# Reshaping a Helical Minibinder Against a SiaC Family Phosphoprotein Domain

The target is a bacterial SiaC family regulatory phosphoprotein domain-containing protein.

Target sequence: MVKLQDIRIDATSKTPAVSFTAGTGNLTFTGKSLPENASGFFEPLYKWASEYAKNPAESTNLKFNVDYFNTSSVIWMGKILKVLTKIKKSDHILFVHLYFDIEEYDSMGEEDVRESLSPFLDVTADATCSVGLRLYGIDEDGNTLKENIVLI

Starting binder, a minibinder: MSKFFKRYRMELFLLIMQYFLLSDKEDEMNEYAERFDNAKTEEEARKVLEEMRERVEELLEERKKERQ

No binder described here was made or tested; all structures and binding effects are computed predictions.

## 1. Positions 6 and 17

The first variant combined p.Lys6Trp and p.Met17Tyr, both in the binder's helix 1. Lys6 had lain only loosely near the target's Asp101 and Glu104. Met17 had sat against the target's Phe64, Met77, Gly78 and Leu81.

With both mutations made, binding to the target was likely to be poorer, so the starting design remained the current lead. Trp6 moved to the target's Asp67 and Tyr68, while Tyr17 turned to Leu81, Val96, Leu133 and Leu151. Tyrosine's polar hydroxyl was probably a poor match for such hydrophobic surroundings, though Trp6 may also have contributed.

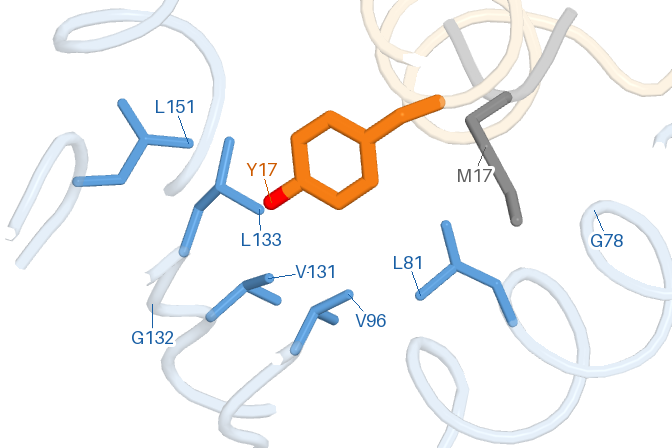
Close-up of p.Met17Tyr, with the old side chain in gray, the new one in orange and target residues, including Leu81, Val96, Leu133 and Leu151, in blue. The close-ups each come from a single predicted structure, whose polar contacts are dashed; the text follows the consensus of the predictions, so the two can differ.

## 2. Positions 13 and 22

The next variant carried p.Phe13Tyr and p.Leu22Met, again in helix 1. Phe13 had been surrounded by the target's Phe64, Phe69, Val74, Met77, Leu98 and Phe100; Leu22 had rested on Val123.

If these mutations were made, binding of this binder to the target would probably be compromised, and the lead did not change. Tyr13 lost contact with Phe64 and Met77, whereas Met22 kept its place on Val123. The likelier cause was the hydroxyl added at position 13, which brought polarity to a largely hydrophobic site.

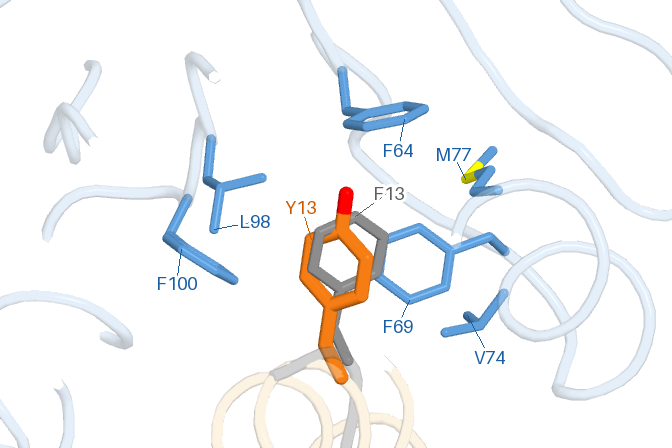
Close-up of p.Phe13Tyr, with the target's Phe64, Phe69, Val74, Met77, Leu98 and Phe100.

## 3. Positions 16, 63 and 67

Three mutations came together: p.Ile16Ala in helix 1, and p.Arg63Gln and p.Arg67Trp in helix 3. Ile16 had packed against the target's Val74 and Ile75, and Arg63 had formed a salt bridge with Asp126. Arg67 had only brushed Asp122 and Ala125.

Computationally, the binder carrying all three bound unfavorably compared with the current lead, which was retained. Ala16 kept only a faint contact with Val74, Gln63 replaced the salt bridge with a hydrogen bond to Asp126, and Trp67 found little to hold. Lost hydrophobic bulk at position 16 and lost charge at position 63 may both have contributed.

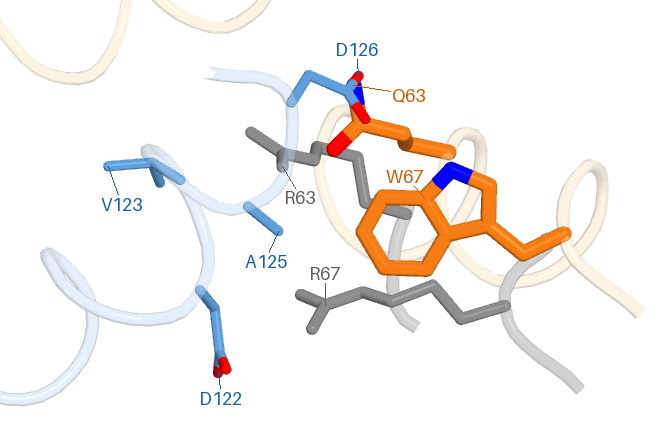
Close-up of p.Arg63Gln and p.Arg67Trp, with the target's Asp122, Val123, Ala125 and Asp126.

## 4. Positions 7, 13 and 20

This variant joined p.Arg7Tyr, p.Phe13Pro and p.Phe20Tyr, all in helix 1. Arg7 had no steady contact with the target. Phe13 occupied the hydrophobic site described above, and Phe20 packed on the target's Ile75, Gly78 and Lys79 while its backbone hydrogen-bonded to Lys82.

Predicted affinity for the target after these mutations was reduced, and the lead stood. Pro13 touched only Phe69 and Val74. Tyr20 kept its backbone hydrogen bond but left Gly78, and Tyr7 still made no steady contact. Proline fits poorly within a helix and offers less side chain than phenylalanine, so p.Phe13Pro was a plausible main cause.

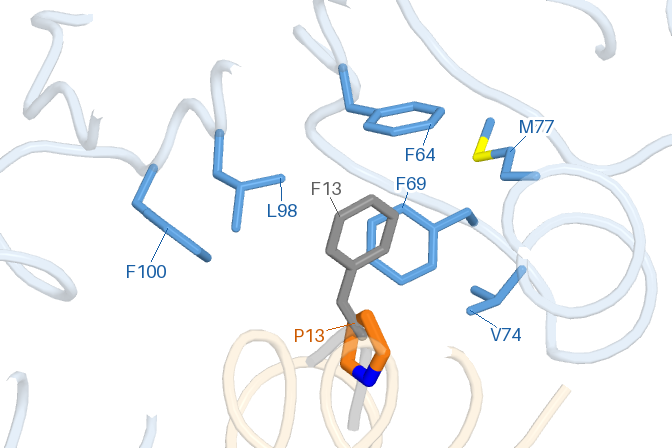
Close-up of p.Phe13Pro, with the target's Phe64, Phe69, Val74, Met77, Leu98 and Phe100.

## 5. Positions 24 and 60

Here p.Asp24Tyr, in the loop after helix 1, was paired with p.Leu60Tyr in helix 3. Asp24 had formed a salt bridge with the target's Lys82, and Leu60 had packed on Pro119 and Asp122.

Given these mutations, the variant was expected to fall short of the current lead in binding the target, and it was set aside. Tyr24 barely reached Lys82. Tyr60 stayed on Pro119 but exchanged Asp122 for Val123. Loss of the negative charge facing Lys82 may have mattered, but the pair does not show which mutation was responsible.

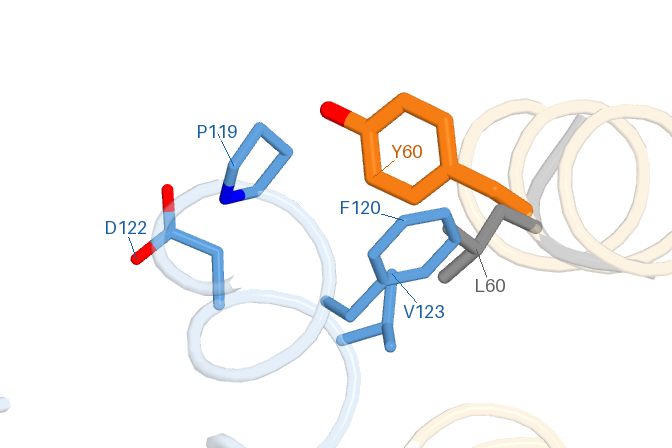
Close-up of p.Leu60Tyr, with the target's Pro119, Phe120, Asp122 and Val123.

## 6. Positions 9, 10 and 18

Three helix 1 mutations followed: p.Arg9Lys, p.Met10Leu and p.Gln18Thr. Arg9 had packed on the target's Phe69. Met10 had touched Phe100, Glu104, Tyr105, Met108 and Leu135, and Gln18 had rested on Pro119 and Phe120.

Within the binder, the combined change increased its predicted affinity for the target. All three mutations were carried forward into a new current lead. Lys9 hydrogen-bonded to the backbone of Val66 and packed on Phe69 and Phe100. Leu10 kept Phe100 and Met108 and added Val113, while Thr18 held the same neighbors as Gln18. The new hydrogen bond from Lys9 may have helped, but the three effects were not separated.

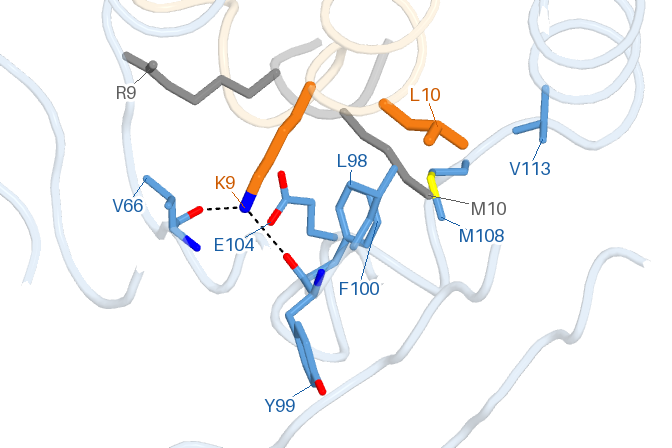
Close-up of p.Arg9Lys and p.Met10Leu, with target residues including Val66, Phe69's neighbor Phe100, Glu104, Met108 and Val113.

## 7. Positions 6 and 14

The new lead was then given p.Lys6Arg and p.Leu14Phe in helix 1. Lys6 now packed on the target's Tyr68 and Glu104 and formed a salt bridge with Asp101. Leu14 packed on Ser116, Leu117 and Phe120.

With these mutations made, binding to the target was likely to be comparable, and the lead was kept. Arg6 touched Asp101 and Glu104 only lightly. Phe14 left Ser116 but reached Leu98 and Leu133 while holding Leu117 and Phe120. Both replacements preserved the basic character of the original, positive at 6 and hydrophobic at 14, which may explain the small effect.

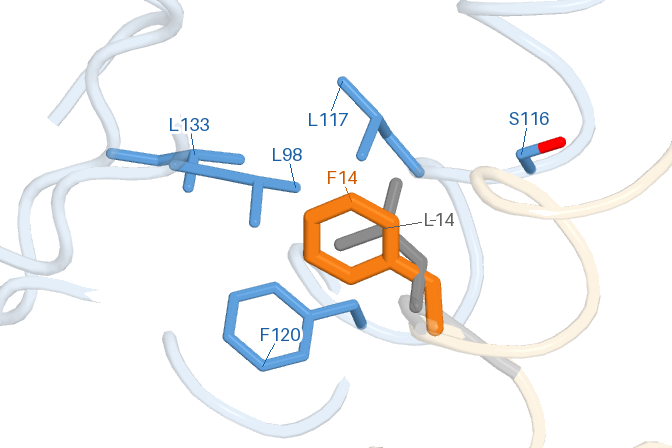
Close-up of p.Leu14Phe, with the target's Leu98, Ser116, Leu117, Phe120 and Leu133.

## 8. Positions 13 and 17

Two neighboring sites on helix 1 changed together: p.Phe13Met and p.Met17Phe. In the current lead, Phe13 touched the target's Phe64, Phe69, Val74 and Leu98, and Met17 touched Phe64, Met77, Gly78, Leu81 and Phe120.

If these mutations were made, binding of this binder to the target would probably be improved, so both were carried into the new lead. Met13 kept Phe64 and Phe69 but left Val74 and Leu98. Phe17 retained all of Met17's neighbors. An aromatic ring at 17 may have suited this hydrophobic site better, although the pair was not tested apart.

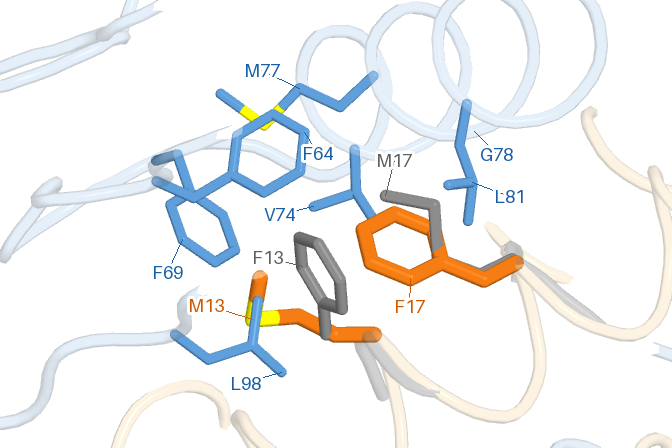
Close-up of p.Phe13Met and p.Met17Phe, with the target's Phe64, Phe69, Val74, Met77, Gly78, Leu81 and Leu98.

## 9. Positions 26, 36 and 53

This variant combined p.Glu26Gln and p.Phe36Leu in helix 2 with p.Arg53Gln in helix 3. Glu26 had paired with the target's Lys79 and Arg53 with Glu115, both through salt bridges. Phe36 had only grazed Thr71.

Computationally, the binder carrying these mutations bound comparably to the current lead, which remained in place. Gln26 hydrogen-bonded to Lys79, Gln53 hydrogen-bonded to the backbone of Glu115, and Leu36 still grazed Thr71. The new hydrogen bonds may have compensated for the lost charge pairs.

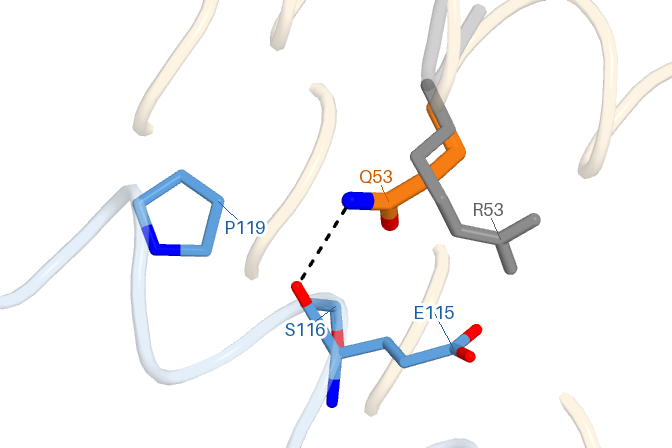
Close-up of p.Arg53Gln, with the target's Glu115, Ser116 and Pro119.

## 10. Positions 10, 11 and 17

Helix 1 next received p.Leu10Phe, p.Glu11Lys and p.Phe17Ile. Leu10 had packed on the target's Phe100, Met108, Val113 and Leu135. Glu11 had sat near Asp112, which carries the same charge, and Phe17 had filled the site around Phe64, Met77, Gly78, Leu81 and Phe120.

Predicted affinity for the target after these mutations was reduced, and none was kept. Phe10 gained contact with Ser116 and Leu117, and Lys11 packed on Asp112, its opposite in charge. Ile17, however, retained only Leu81 and Phe120. The smaller, non-aromatic side chain at 17 was therefore the likelier weakness.

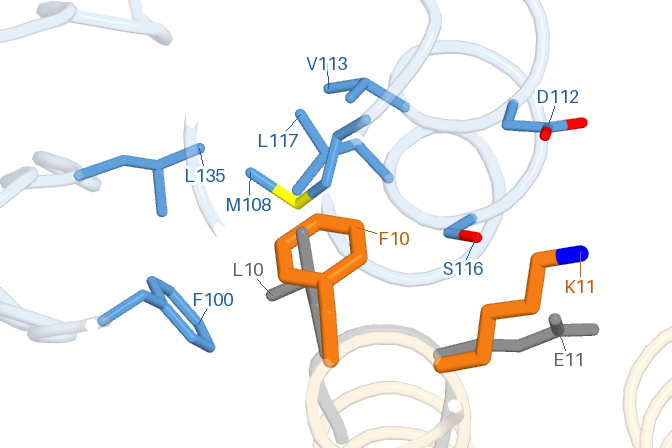
Close-up of p.Leu10Phe and p.Glu11Lys, with the target's Phe100, Met108, Asp112, Val113, Ser116, Leu117 and Leu135.

## 11. Positions 23 and 30

The mutations here were p.Ser23Lys, in the loop after helix 1, and p.Asn30Asp in helix 2. The backbone of Ser23 had hydrogen-bonded to the target's Lys82, and Asn30 had lightly touched Ile75.

Given these mutations, the variant was expected to equal the current lead in binding the target, and the lead was unchanged. Lys23 lost the backbone hydrogen bond, and neighboring Asp24 lost its salt bridge with Lys82. Asp30 behaved like Asn30. The contacts around Lys82 thus seemed dispensable here, which weakens the charge-based explanation offered for p.Asp24Tyr.

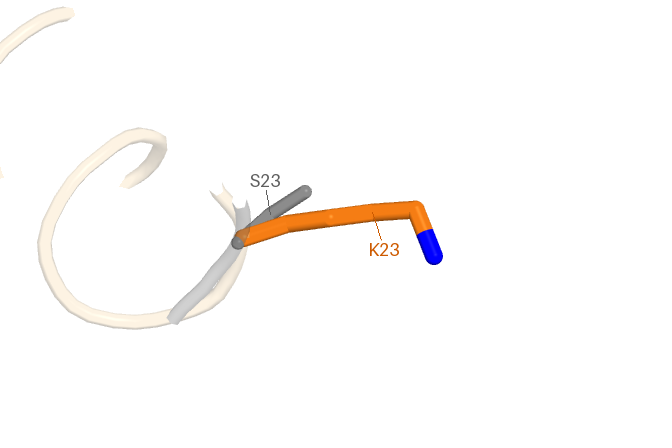
Close-up of p.Ser23Lys, with no target residue close enough to be drawn.

## 12. Positions 14, 16 and 46

This variant carried p.Leu14Lys and p.Ile16Trp in helix 1 and p.Arg46Leu in helix 3. Leu14 had packed on the target's Ser116, Leu117 and Phe120, and Ile16 on Val74 and Ile75. Arg46 had no steady contact.

Within the binder, the combined change greatly decreased its predicted affinity for the target, and the lead was retained. Lys14 hydrogen-bonded to the backbone of Ser116 but left Phe120. Trp16 exchanged Ile75 for Thr71, and Leu46 remained without steady contact. A charge at hydrophobic position 14 and excess bulk at 16 were both plausible causes.

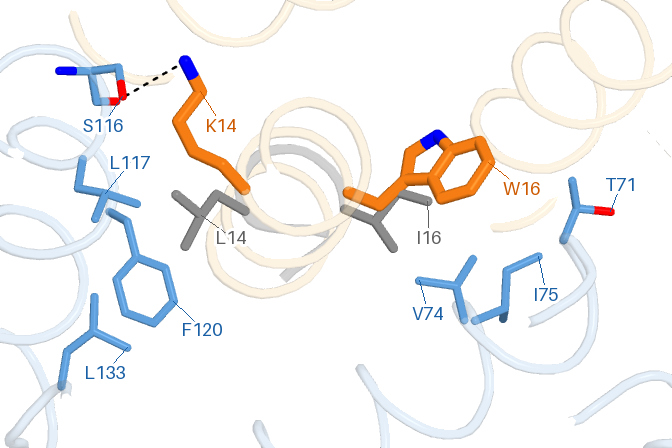
Close-up of p.Leu14Lys and p.Ile16Trp, with the target's Thr71, Val74, Ile75, Ser116, Leu117, Phe120 and Leu133.

## 13. Positions 10 and 37

Next came p.Leu10Thr in helix 1 and p.Asp37Leu in helix 2. Leu10 occupied the site formed by the target's Phe100, Met108, Val113 and Leu135, while Asp37 hydrogen-bonded to Thr71 and packed against it.

With these mutations made, binding to the target was likely to be poorer, and the lead persisted. Thr10 no longer touched Val113 or Leu135. Leu37 packed on Asn70 and Thr71 but could not replace the hydrogen bond. Reduced hydrophobic contact at 10 and lost polarity at 37 offered two possible reasons.

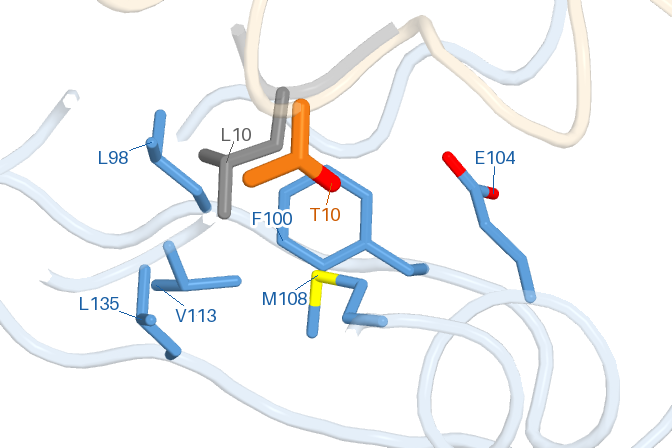
Close-up of p.Leu10Thr, with the target's Leu98, Phe100, Glu104, Met108, Val113 and Leu135.

## 14. Positions 36 and 57

This variant paired p.Phe36Tyr in helix 2 with p.Glu57Leu in helix 3. Phe36 had skimmed the target's Thr71, and Glu57 had no steady contact.

If these mutations were made, binding of this binder to the target would probably be improved; both entered the new current lead. Yet Tyr36 still only skimmed Thr71, and Leu57 merely approached Pro119. Phe5 gained contact with Asp67 and Tyr68, but its contact with Tyr68 had also appeared in weaker variants. The contacts do not explain the gain.

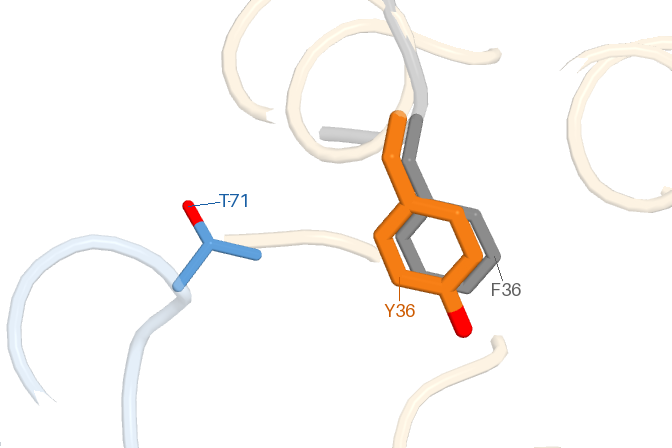
Close-up of p.Phe36Tyr, with the target's Thr71.

## 15. Positions 6 and 16

Two conservative helix 1 mutations followed, p.Lys6Arg and p.Ile16Val. Lys6 formed a salt bridge with the target's Asp101, and Ile16 packed on Val74 and Ile75.

Computationally, the binder carrying both bound comparably to the current lead, which was kept. Arg6 formed salt bridges with Asp101 and Glu104, and Val16 held both of Ile16's neighbors. Conserved charge at 6 and a similar hydrophobic shape at 16 probably account for the result.

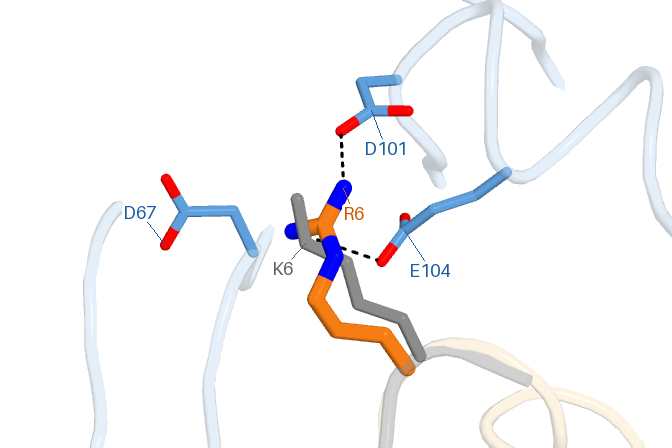
Close-up of p.Lys6Arg, with the target's Asp67, Asp101 and Glu104.

## 16. Positions 11, 36 and 37

The variant combined p.Glu11Asp in helix 1 with p.Tyr36Glu and p.Asp37Asn in helix 2. Glu11 had barely met the target's Ser116, and Tyr36 had barely met Thr71. Asp37 had hydrogen-bonded to Thr71 and packed on it.

Predicted affinity for the target after these mutations was greatly reduced, and the lead was not replaced. Asp11 hydrogen-bonded to Ser116 and Glu36 to Thr71, but Asn37 lost steady contact altogether. Loss of the Asp37 interaction may have contributed, though the contacts alone do not explain so large a drop.

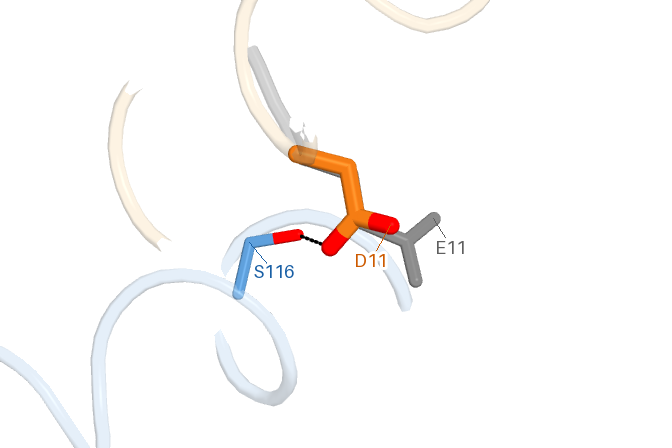
Close-up of p.Glu11Asp, with the target's Ser116.

## The final design

The overall best was the lead established by p.Phe36Tyr and p.Glu57Leu, which also carried p.Arg9Lys, p.Met10Leu, p.Phe13Met, p.Met17Phe and p.Gln18Thr. It was predicted to bind far better than the starting design.

Final binder sequence: MSKFFKRYKLELMLLIFTYFLLSDKEDEMNEYAERYDNAKTEEEARKVLEEMRERVLELLEERKKERQ

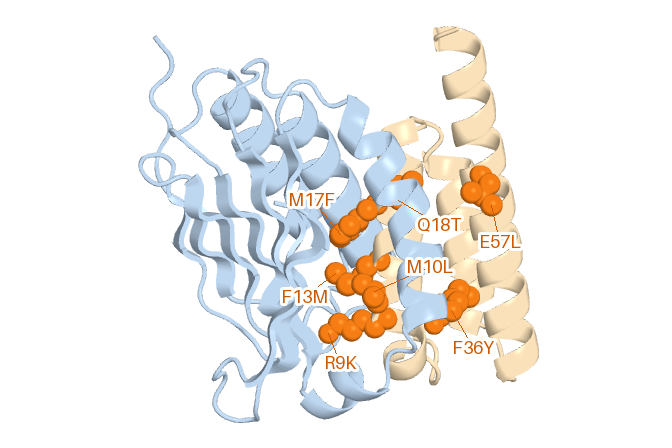
The whole final complex, with the target in pale blue, the binder in pale orange and the side chains that differ from the start as orange spheres.

## What this target wants from a binder

The predictions favor a hydrophobic face on helix 1. Position 10 favored leucine against the target's Phe100, Met108, Val113 and Leu135; the sets containing phenylalanine or threonine there did worse. Position 17 favored phenylalanine, while the sets with tyrosine or isoleucine fell short. Position 13 accepted methionine in an improved pair, but tyrosine and proline appeared only in weaker variants. Position 14 tolerated leucine or phenylalanine, and lysine there is best avoided. Position 16 favored isoleucine or valine, with alanine perhaps too small and tryptophan too large.

Around this face, a positive side chain at position 6 suited the target's acidic Asp101 and Glu104, and lysine at position 9 came with a useful hydrogen bond to the backbone of Val66. In helix 2, the predictions favored keeping Asp37 beside Thr71, since both sets that replaced it did worse. In helix 3, Leu60 on Pro119 and Arg63 opposite Asp126 are also sensible to keep, though each was tested only in company.

Some polar contacts seemed more negotiable: glutamine at 26 and 53, and lysine at 23, came without a predicted loss. Because every variant combined mutations, these preferences are best read as guides to test singly, not as settled rules.